Biochemist: The target is flagellar protein FliS from unclassified Lachnospiraceae: MNKEKKQEFTARVVNANRSELIVIMYDLIYAYMEDARNDYEKDDWEAVKVDFDHMETVIRRLVRDLNHTYKVADELYALYQFCLRQIAKSRVKKELSGMEDAKSVLDNLYVGMKGMAKEDDSTPMMRNSQQVVAGLTYGKSSLSEMQLGDNNRGFYA

The starting minibinder is: DEEEDEDEEDEEEDKKIKKIAKRSKKIMKMMIKILAGKNDDDEEEEEEEEEDDDDMDEEELFESAKDLIKLLKDELEGKFISMAKALLKLL

Predicted starting complex, target first:
Amino acid sequence: MNKEKKQEFTARVVNANRSELIVIMYDLIYAYMEDARNDYEKDDWEAVKVDFDHMETVIRRLVRDLNHTYKVADELYALYQFCLRQIAKSRVKKELSGMEDAKSVLDNLYVGMKGMAKEDDSTPMMRNSQQVVAGLTYGKSSLSEMQLGDNNRGFYA
Amino acid sequence: DEEEDEDEEDEEEDKKIKKIAKRSKKIMKMMIKILAGKNDDDEEEEEEEEEDDDDMDEEELFESAKDLIKLLKDELEGKFISMAKALLKLL
Repeated sequence: MNKEKKQEFTARVVNANRSELIVIMYDLIYAYMEDARNDYEKDDWEAVKVDFDHMETVIRRLVRDLNHTYKVADELYALYQFCLRQIAKSRVKKELSGMEDAKSVLDNLYVGMKGMAKEDDSTPMMRNSQQVVAGLTYGKSSLSEMQLGDNNRGFYA
Repeated sequence: DEEEDEDEEDEEEDKKIKKIAKRSKKIMKMMIKILAGKNDDDEEEEEEEEEDDDDMDEEELFESAKDLIKLLKDELEGKFISMAKALLKLL
């Protein structure tokens, strides 16, 4: 992945709201898969292995943070583990077929992630991380919780 | 001990993954419908859905889709900063 593309991804991460981040993670996996295809066509197997390392790192991050309270999280876990196994098969066999099988699974999930991001109107998370707007970031209904400073002063005698 | 289990376990795992993948595709379509409320203009998805209509319990799929929405929104909110930092280090 060239410097310009890395900078584009960096800007997207910095400006992402909560749902956009997962879409960015999928897009990043796909970008590394494209790098692997290009490097494979050049017979640069060492570069292909690096590309596999990168896409696996993103997939493992998706797995690590799953909340297994929900049954559907167990199913996502199984699908992501399948993707990792298929990429490992591609690594051992020096082929891209396992990677492409993993992509087919991710494609179905990606549709859902993009759909969720389309409907999520939350504000960018990193831009607001240091500044919790005093009680108004989440709209009017959050005023009482966000006014802890006012409550402290109002009730001291 | 596990030599016999190796072959049978791999085949059983592949069948399980195929079932989960088919189910997850239906769940993702259901999640989009719930979030968008947009059934008027989904002609292309309906055609694809027609091919997959031998699926499992539709009520279970609906509940799974609702659970997925909750899971993704809560996880993404709670773990966003750590996930974003990991991606920035990778980049």

Where do they meet?

Structural biologist: Two binder helices lie against a mostly helical site, mixing hydrophobic patches with charged residues. Every structure and binding effect here is computed, not measured.

Biochemist: Substitutions are always in the binder, and the starting design is the current lead. Lys25 touches target Asn108, Ser64 grazes Val72, binder Glu75 meets Asn67, and Leu88 covers Thr10, Val13 and Met126. Are p.Lys25Ala, p.Ser64Ala, p.Glu75Ala and p.Leu88Glu together bad news?

Structural biologist: Yes, predicted binding suffers. Glu88 only skims target Val13, so replacing hydrophobic packing with charge may contribute.

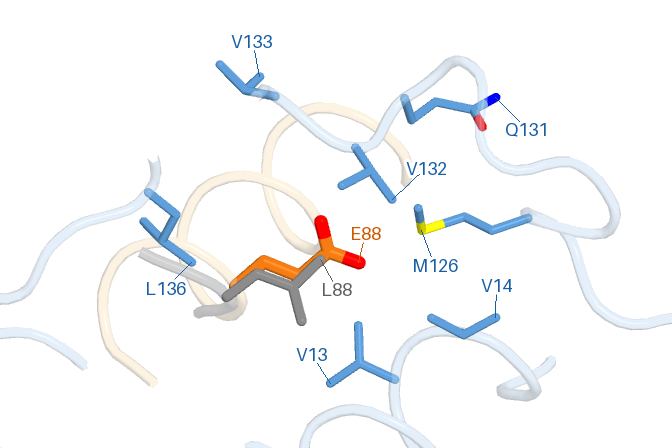
Binder p.Leu88Glu near target Val13 and Met126, with the old side chain gray, the new orange and target residues blue. Throughout, dashed lines are the polar contacts of just the one model drawn; only those that persist from model to model count as bonds in the text.

Biochemist: Ile32 touches target Val111 and Gly112, Leu35 meets Met116 and Glu119, and Met83 meets Met25 and Asp65. After p.Ile32Leu, p.Leu35Arg and p.Met83Phe, does binding go down?

Structural biologist: Yes, it is predicted to fall sharply. No reliable pose emerges, so contacts cannot explain why.

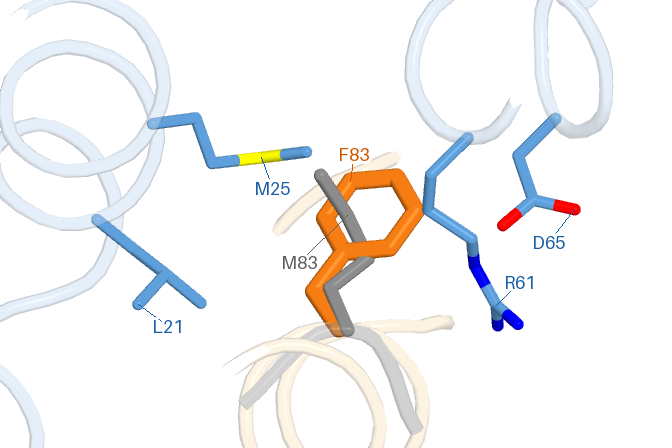
Binder p.Met83Phe near target Met25 and Asp65.

Biochemist: Asp67 touches target Tyr70, which Lys70 grazes, and Leu88 covers Val13. Tell me if p.Asp67Asn, p.Lys70Met and p.Leu88Glu compromise binding.

Structural biologist: Yes, modelled binding is badly compromised. Met70 rests on target Tyr70, but Glu88 again loses leucine's packing, suggesting that patch prefers a nonpolar partner.

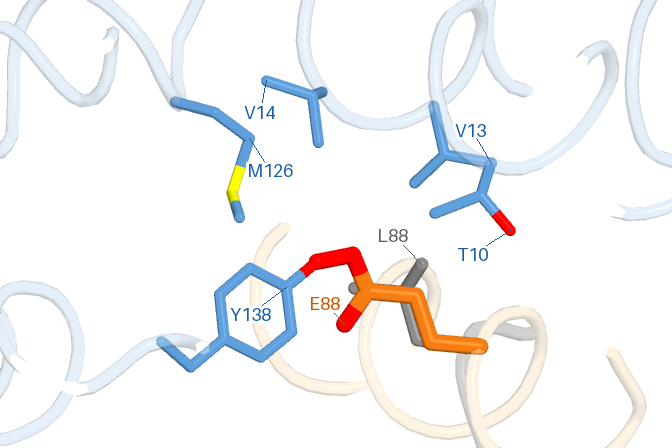
Binder p.Leu88Glu near target Thr10 and Val13.

Biochemist: Ile17 touches target Phe82, Leu76 meets Arg18 and Ile22, Met83 meets Met25, and Leu90 meets Tyr32 and His54. Are p.Ile17Phe, p.Leu76Phe, p.Met83Leu and p.Leu90Glu harmful or helpful?

Structural biologist: Harmful, the prediction says. Both phenylalanines and Leu83 find hydrophobic partners, while Glu90 hydrogen-bonds to target His54 but leaves Tyr32. Binder Leu91 loses target Leu28, so the tail may loosen.

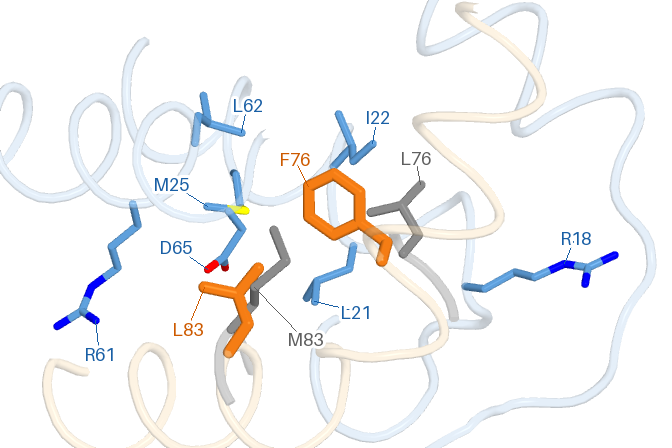
Binder p.Met83Leu and p.Leu76Phe near target Leu21, Ile22 and Met25.

Biochemist: Ala21 grazes target Leu79, Leu71 touches Tyr70 and Ala73, and Glu60 and Glu77 form salt bridges with target Lys71 and Arg18. Would p.Ala21Arg, p.Glu60Ser, p.Leu71Ala and p.Glu77Thr be a gain or a loss?

Structural biologist: A large predicted loss. Arg21 hydrogen-bonds to target Ser104, but both bridges disappear and Ala71 misses target Ala73, probably outweighing that.

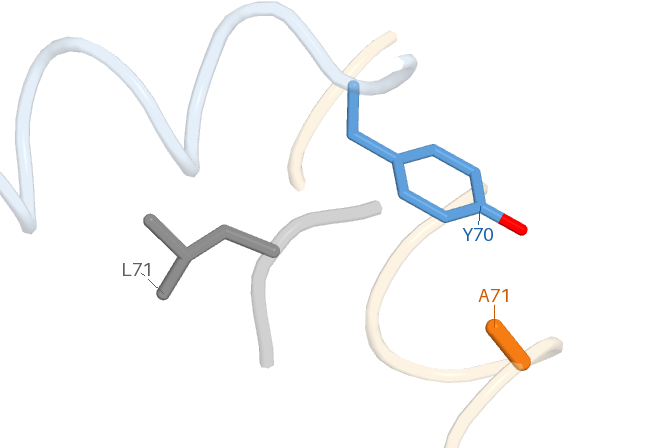
Binder p.Leu71Ala near target Tyr70, with the old binder overlaid on the new pose.

Biochemist: Met28 touches target Leu109 and Gly112, Ser82 hydrogen-bonds to Arg61, and Met83 meets Met25. Are p.Met28Thr, p.Ser82Tyr and p.Met83Tyr bad news?

Structural biologist: Yes, computed binding suffers. Tyr82 adds a hydrogen bond to target Arg64, but Tyr83 loses Met25. Thr28 keeps methionine's partners, though its shorter side chain may fill the space poorly.

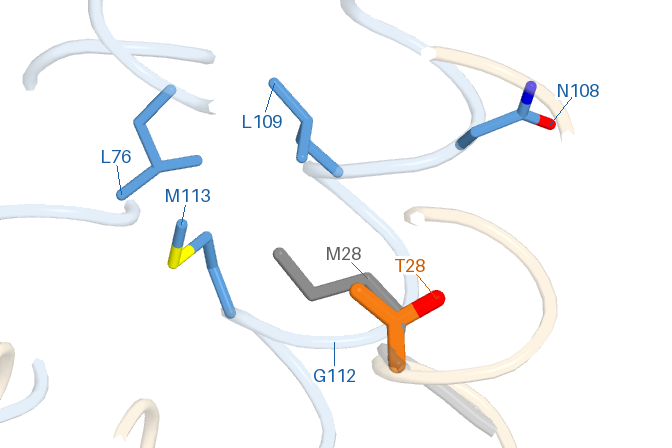
Binder p.Met28Thr near target Leu109 and Gly112.

Biochemist: Phe80 nestles among target Ala16, Asn17, Arg18, Leu21, Met125 and Met126. Ile32 touches target Val111, Ser64 grazes Val72, and Leu90 meets Tyr32. Does binding drop after p.Ile32Arg, p.Ser64His, p.Phe80Asn and p.Leu90Tyr?

Structural biologist: Yes, predicted binding drops steeply, leaving no dependable pose. Small, polar asparagine probably cannot replace the ring, though this mutant doesn't isolate that substitution.

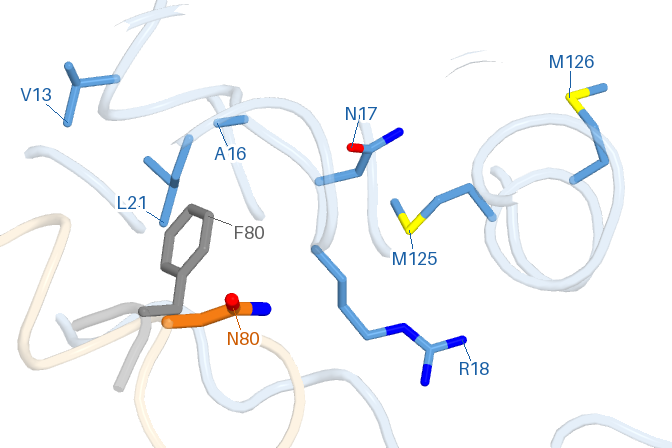
Binder p.Phe80Asn near target Arg18, Leu21 and Met125.

Biochemist: Met28 lies on target Leu109, Asp67 touches Tyr70, and Glu77 pairs with Arg18. Tell me whether p.Met28Glu, p.Asp67Ala and p.Glu77Arg compromise binding.

Structural biologist: They do, severely, in the model. Arg77 likely repels target Arg18, and Glu28 brings charge against target Leu109, despite hydrogen-bonding to the Gly112 backbone.

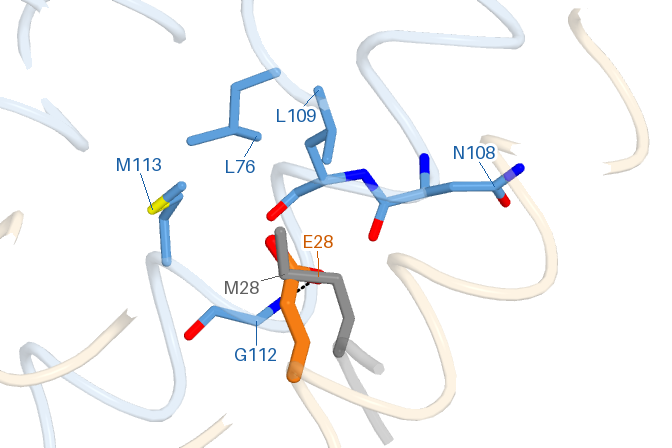
Binder p.Met28Glu near target Leu109 and Gly112.

Biochemist: Ile20 touches target Glu75 and Leu79, Arg23 pairs with that glutamate, and Leu68 meets Val72. Are p.Ile20Val, p.Arg23Lys and p.Leu68Phe harmful or helpful?

Structural biologist: Very harmful, by prediction. Lys23 keeps the salt bridge and Phe68 adds target Leu76, but Val20 scarcely reaches Leu79. Lost packing or a crowding ring could be responsible.

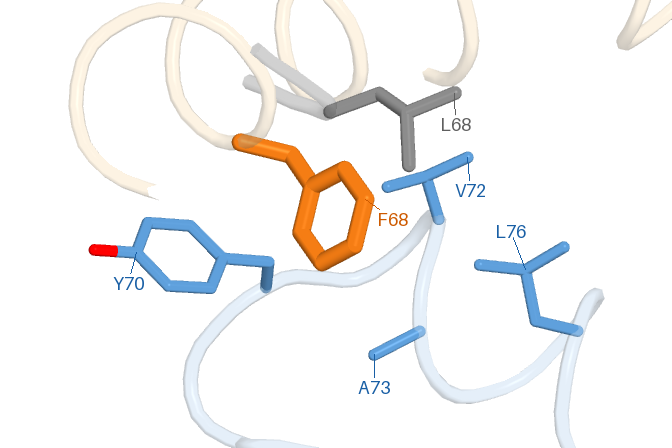
Binder p.Leu68Phe near target Val72 and Leu76.

Biochemist: Ile27 touches target Val72, while Lys73 and Glu77 meet target Arg18. Would p.Ile27Pro, p.Lys73Arg and p.Glu77Asn bring a gain or a loss?

Structural biologist: A heavy computed loss, with no trustworthy placement. Proline may disrupt the first helix, and neutral asparagine cannot keep the salt bridge.

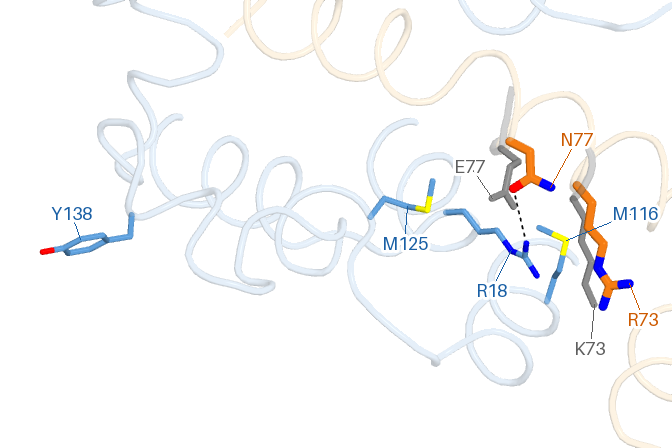
Binder p.Lys73Arg and p.Glu77Asn near target Arg18.

Biochemist: Ala36 grazes target Glu119, Met83 meets Met25, and Leu87 touches Val13, Leu21, Met25 and Val58. Are p.Ala36Glu, p.Met83Leu and p.Leu87Phe bad news?

Structural biologist: Yes, predicted binding suffers greatly. Glu36 faces a like charge in target Glu119, and Leu83 loses Met25. Phe87 reaches target Phe9 and Leu28, but its bulk may displace neighbors.

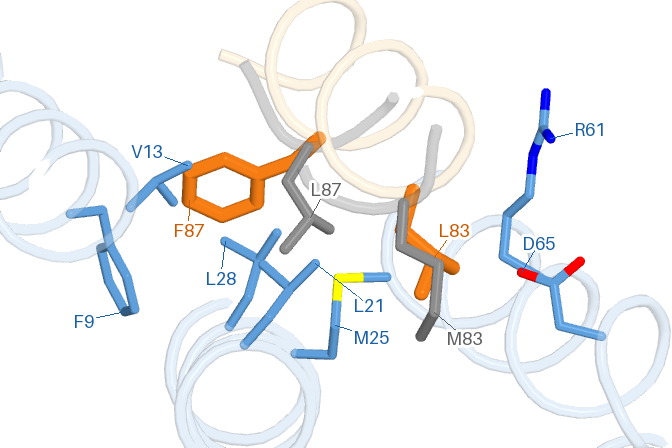
Binder p.Leu87Phe and p.Met83Leu near target Phe9, Leu21 and Met25.

Biochemist: Glu13 grazes target Arg85, Lys70 grazes Tyr70, and binder Glu75 touches Asn67. After p.Glu13Asp, p.Lys70Asp and p.Glu75Ile, does binding go down?

Structural biologist: No, it is predicted to go up, and this mutant becomes the current lead. Ile75 settles against target Asp65 and Leu66, and Asp70 against Tyr70. Replacing an acid with a nonpolar group near target Asp65 may help, though no substitution is isolated.

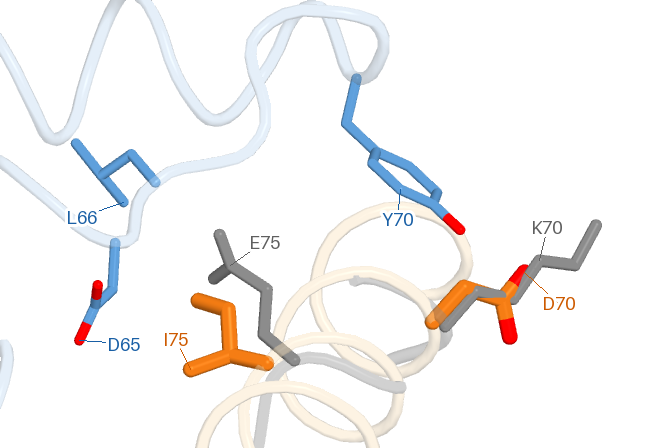
Binder p.Glu75Ile and p.Lys70Asp near target Asp65, Leu66 and Tyr70, with the old binder overlaid on the new pose.

Biochemist: In that lead, Asp74 grazes target Tyr70, Leu87 touches Val13 and Met25, and Leu91 meets Phe9 and Leu28. Tell me if p.Asp74Ser, p.Leu87Trp and p.Leu91Phe compromise binding.

Structural biologist: Yes, expected binding is severely compromised. Both rings contact target Leu28, but binder Ser82 loses its hydrogen bond to target Arg61. Their bulk perhaps shifts the helix.

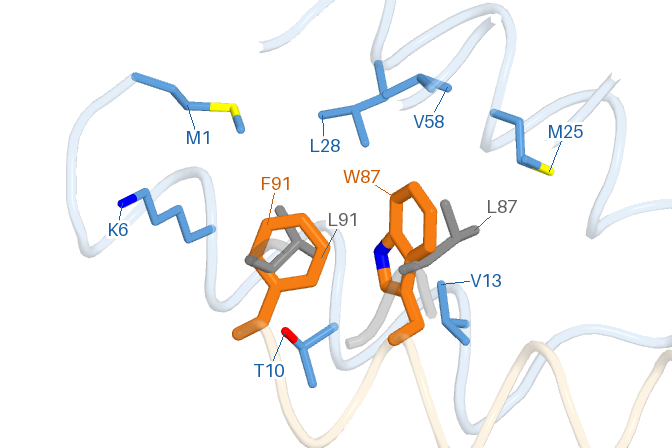
Binder p.Leu91Phe and p.Leu87Trp near target Thr10, Met25 and Leu28.

Biochemist: Met28 and Met31 cover target Gly112, Ser64 grazes Val72, and Asp74 grazes Asn67. Are p.Met28Thr, p.Met31Leu, p.Ser64Tyr and p.Asp74Met harmful or helpful?

Structural biologist: Very harmful in the model, and the pose is uncertain. Flexible methionines may fit over that glycine better than branched side chains.

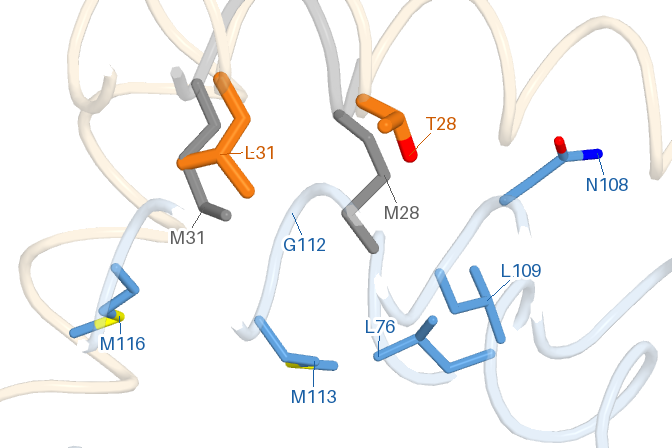
Binder p.Met28Thr and p.Met31Leu near target Gly112, overlaid on the earlier pose.

Biochemist: Arg23 pairs with target Glu75, Ile32 covers Val111, Gly112 and Gly115, and Leu35 meets Met116. Would p.Arg23Asn, p.Ile32Tyr and p.Leu35Gln be a gain or a loss?

Structural biologist: A large predicted loss, without a credible pose. Removing the positive charge and making position 35 polar plausibly both contribute.

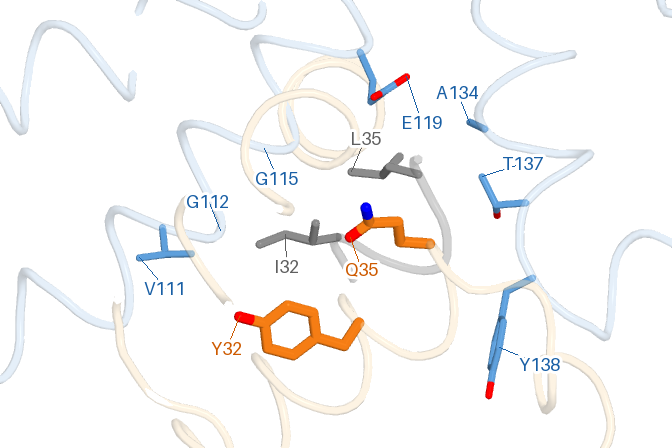
Binder p.Leu35Gln and p.Ile32Tyr near target Gly115 and Glu119, overlaid on the earlier pose.

Biochemist: Met28 touches target Leu109, Ser82 hydrogen-bonds to Arg61, and Leu88 covers Thr10, Val13 and Val14. Are p.Met28His, p.Ser82Asp and p.Leu88Gly bad news?

Structural biologist: Yes, computed binding suffers badly, and the mutant cannot be placed reliably. Glycine probably sacrifices packing and helix stability, while histidine adds polarity at a hydrophobic patch.

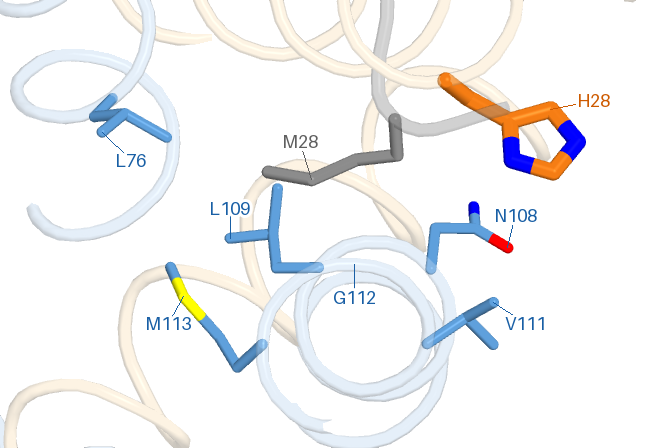
Binder p.Met28His near target Leu109 and Gly112, overlaid on the earlier pose.

Biochemist: Ala21 and Ser24 graze target Leu79, loop residue Glu47 has no lasting partner, and Glu77 now only skims target Arg18. Does binding fall after p.Ala21Leu, p.Ser24Val, p.Glu47Val and p.Glu77Asp?

Structural biologist: No, predicted binding rises, making this the current lead. Leu21 reaches target Leu79, Val105 and Asn108, and Val24 meets target Glu75 and Leu79, likely filling spare space. Asp77 forms a salt bridge with target Arg18, while Val47 finds no steady partner.

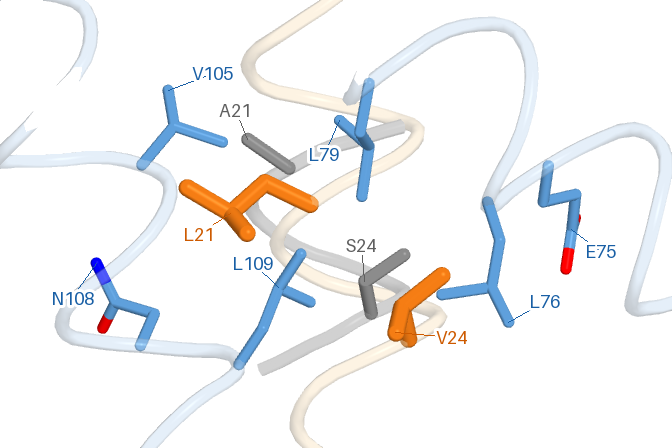
Binder p.Ser24Val and p.Ala21Leu near target Glu75, Leu79 and Val105.

Biochemist: Now Lys25 hydrogen-bonds to target Asn108, Ala36 touches Glu119, Leu76 meets Ile22, and Phe80 sits against Arg18 and Leu21. Tell me whether p.Lys25Arg, p.Ala36Glu, p.Leu76Ile and p.Phe80Arg compromise binding.

Structural biologist: Yes, modelled binding is compromised. Ile76 stays packed, but Arg25 and Arg80 hardly engage, and Asp77 loses its bridge. Placing Glu36 by target Glu119 and Arg80 by target Arg18 probably adds repulsion.

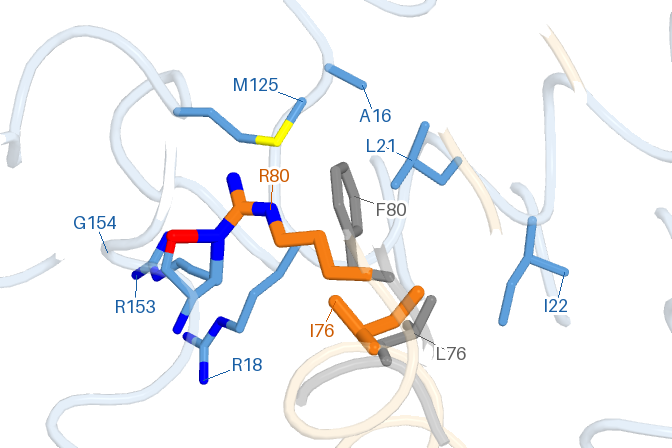
Binder p.Phe80Arg and p.Leu76Ile near target Arg18, Leu21 and Ile22.

Biochemist: Which design comes out best?

Structural biologist: The best predicted binder carries p.Glu13Asp, p.Ala21Leu, p.Ser24Val, p.Glu47Val, p.Lys70Asp, p.Glu75Ile and p.Glu77Asp: DEEEDEDEEDEEDDKKIKKILKRVKKIMKMMIKILAGKNDDDEEEEVEEEEDDDDMDEEELFESAKDLIDLLKDILDGKFISMAKALLKLL

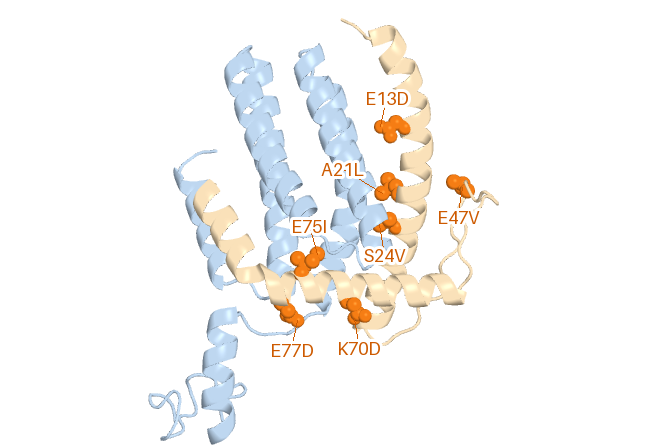
The final complex, with the target pale blue, the binder pale orange and side chains changed from the start as orange spheres.

Biochemist: What does this target want from a binder?

Structural biologist: The predictions favor well-fitted hydrophobic side chains along both helices. On the first, Ile20, Leu21 and Val24 surround target Leu79, while Met28, Met31, Ile32 and Leu35 follow the target helix around Gly112 and Met116. On the second, Ile75 meets target Leu66, and aromatic Phe80 and flexible Met83 cover target Leu21, followed by binder leucines 87, 88, 90 and 91. Complementary charges flank these: binder Arg23 with target Glu75, and binder Asp77 with target Arg18.

Because substitutions come in groups, individual preferences remain inferences. Still, the predictions argue against polar replacements at binder positions 28, 35, 80 and 88, aromatic rings at 83 and 87, and like charges facing target Arg18 or Glu119.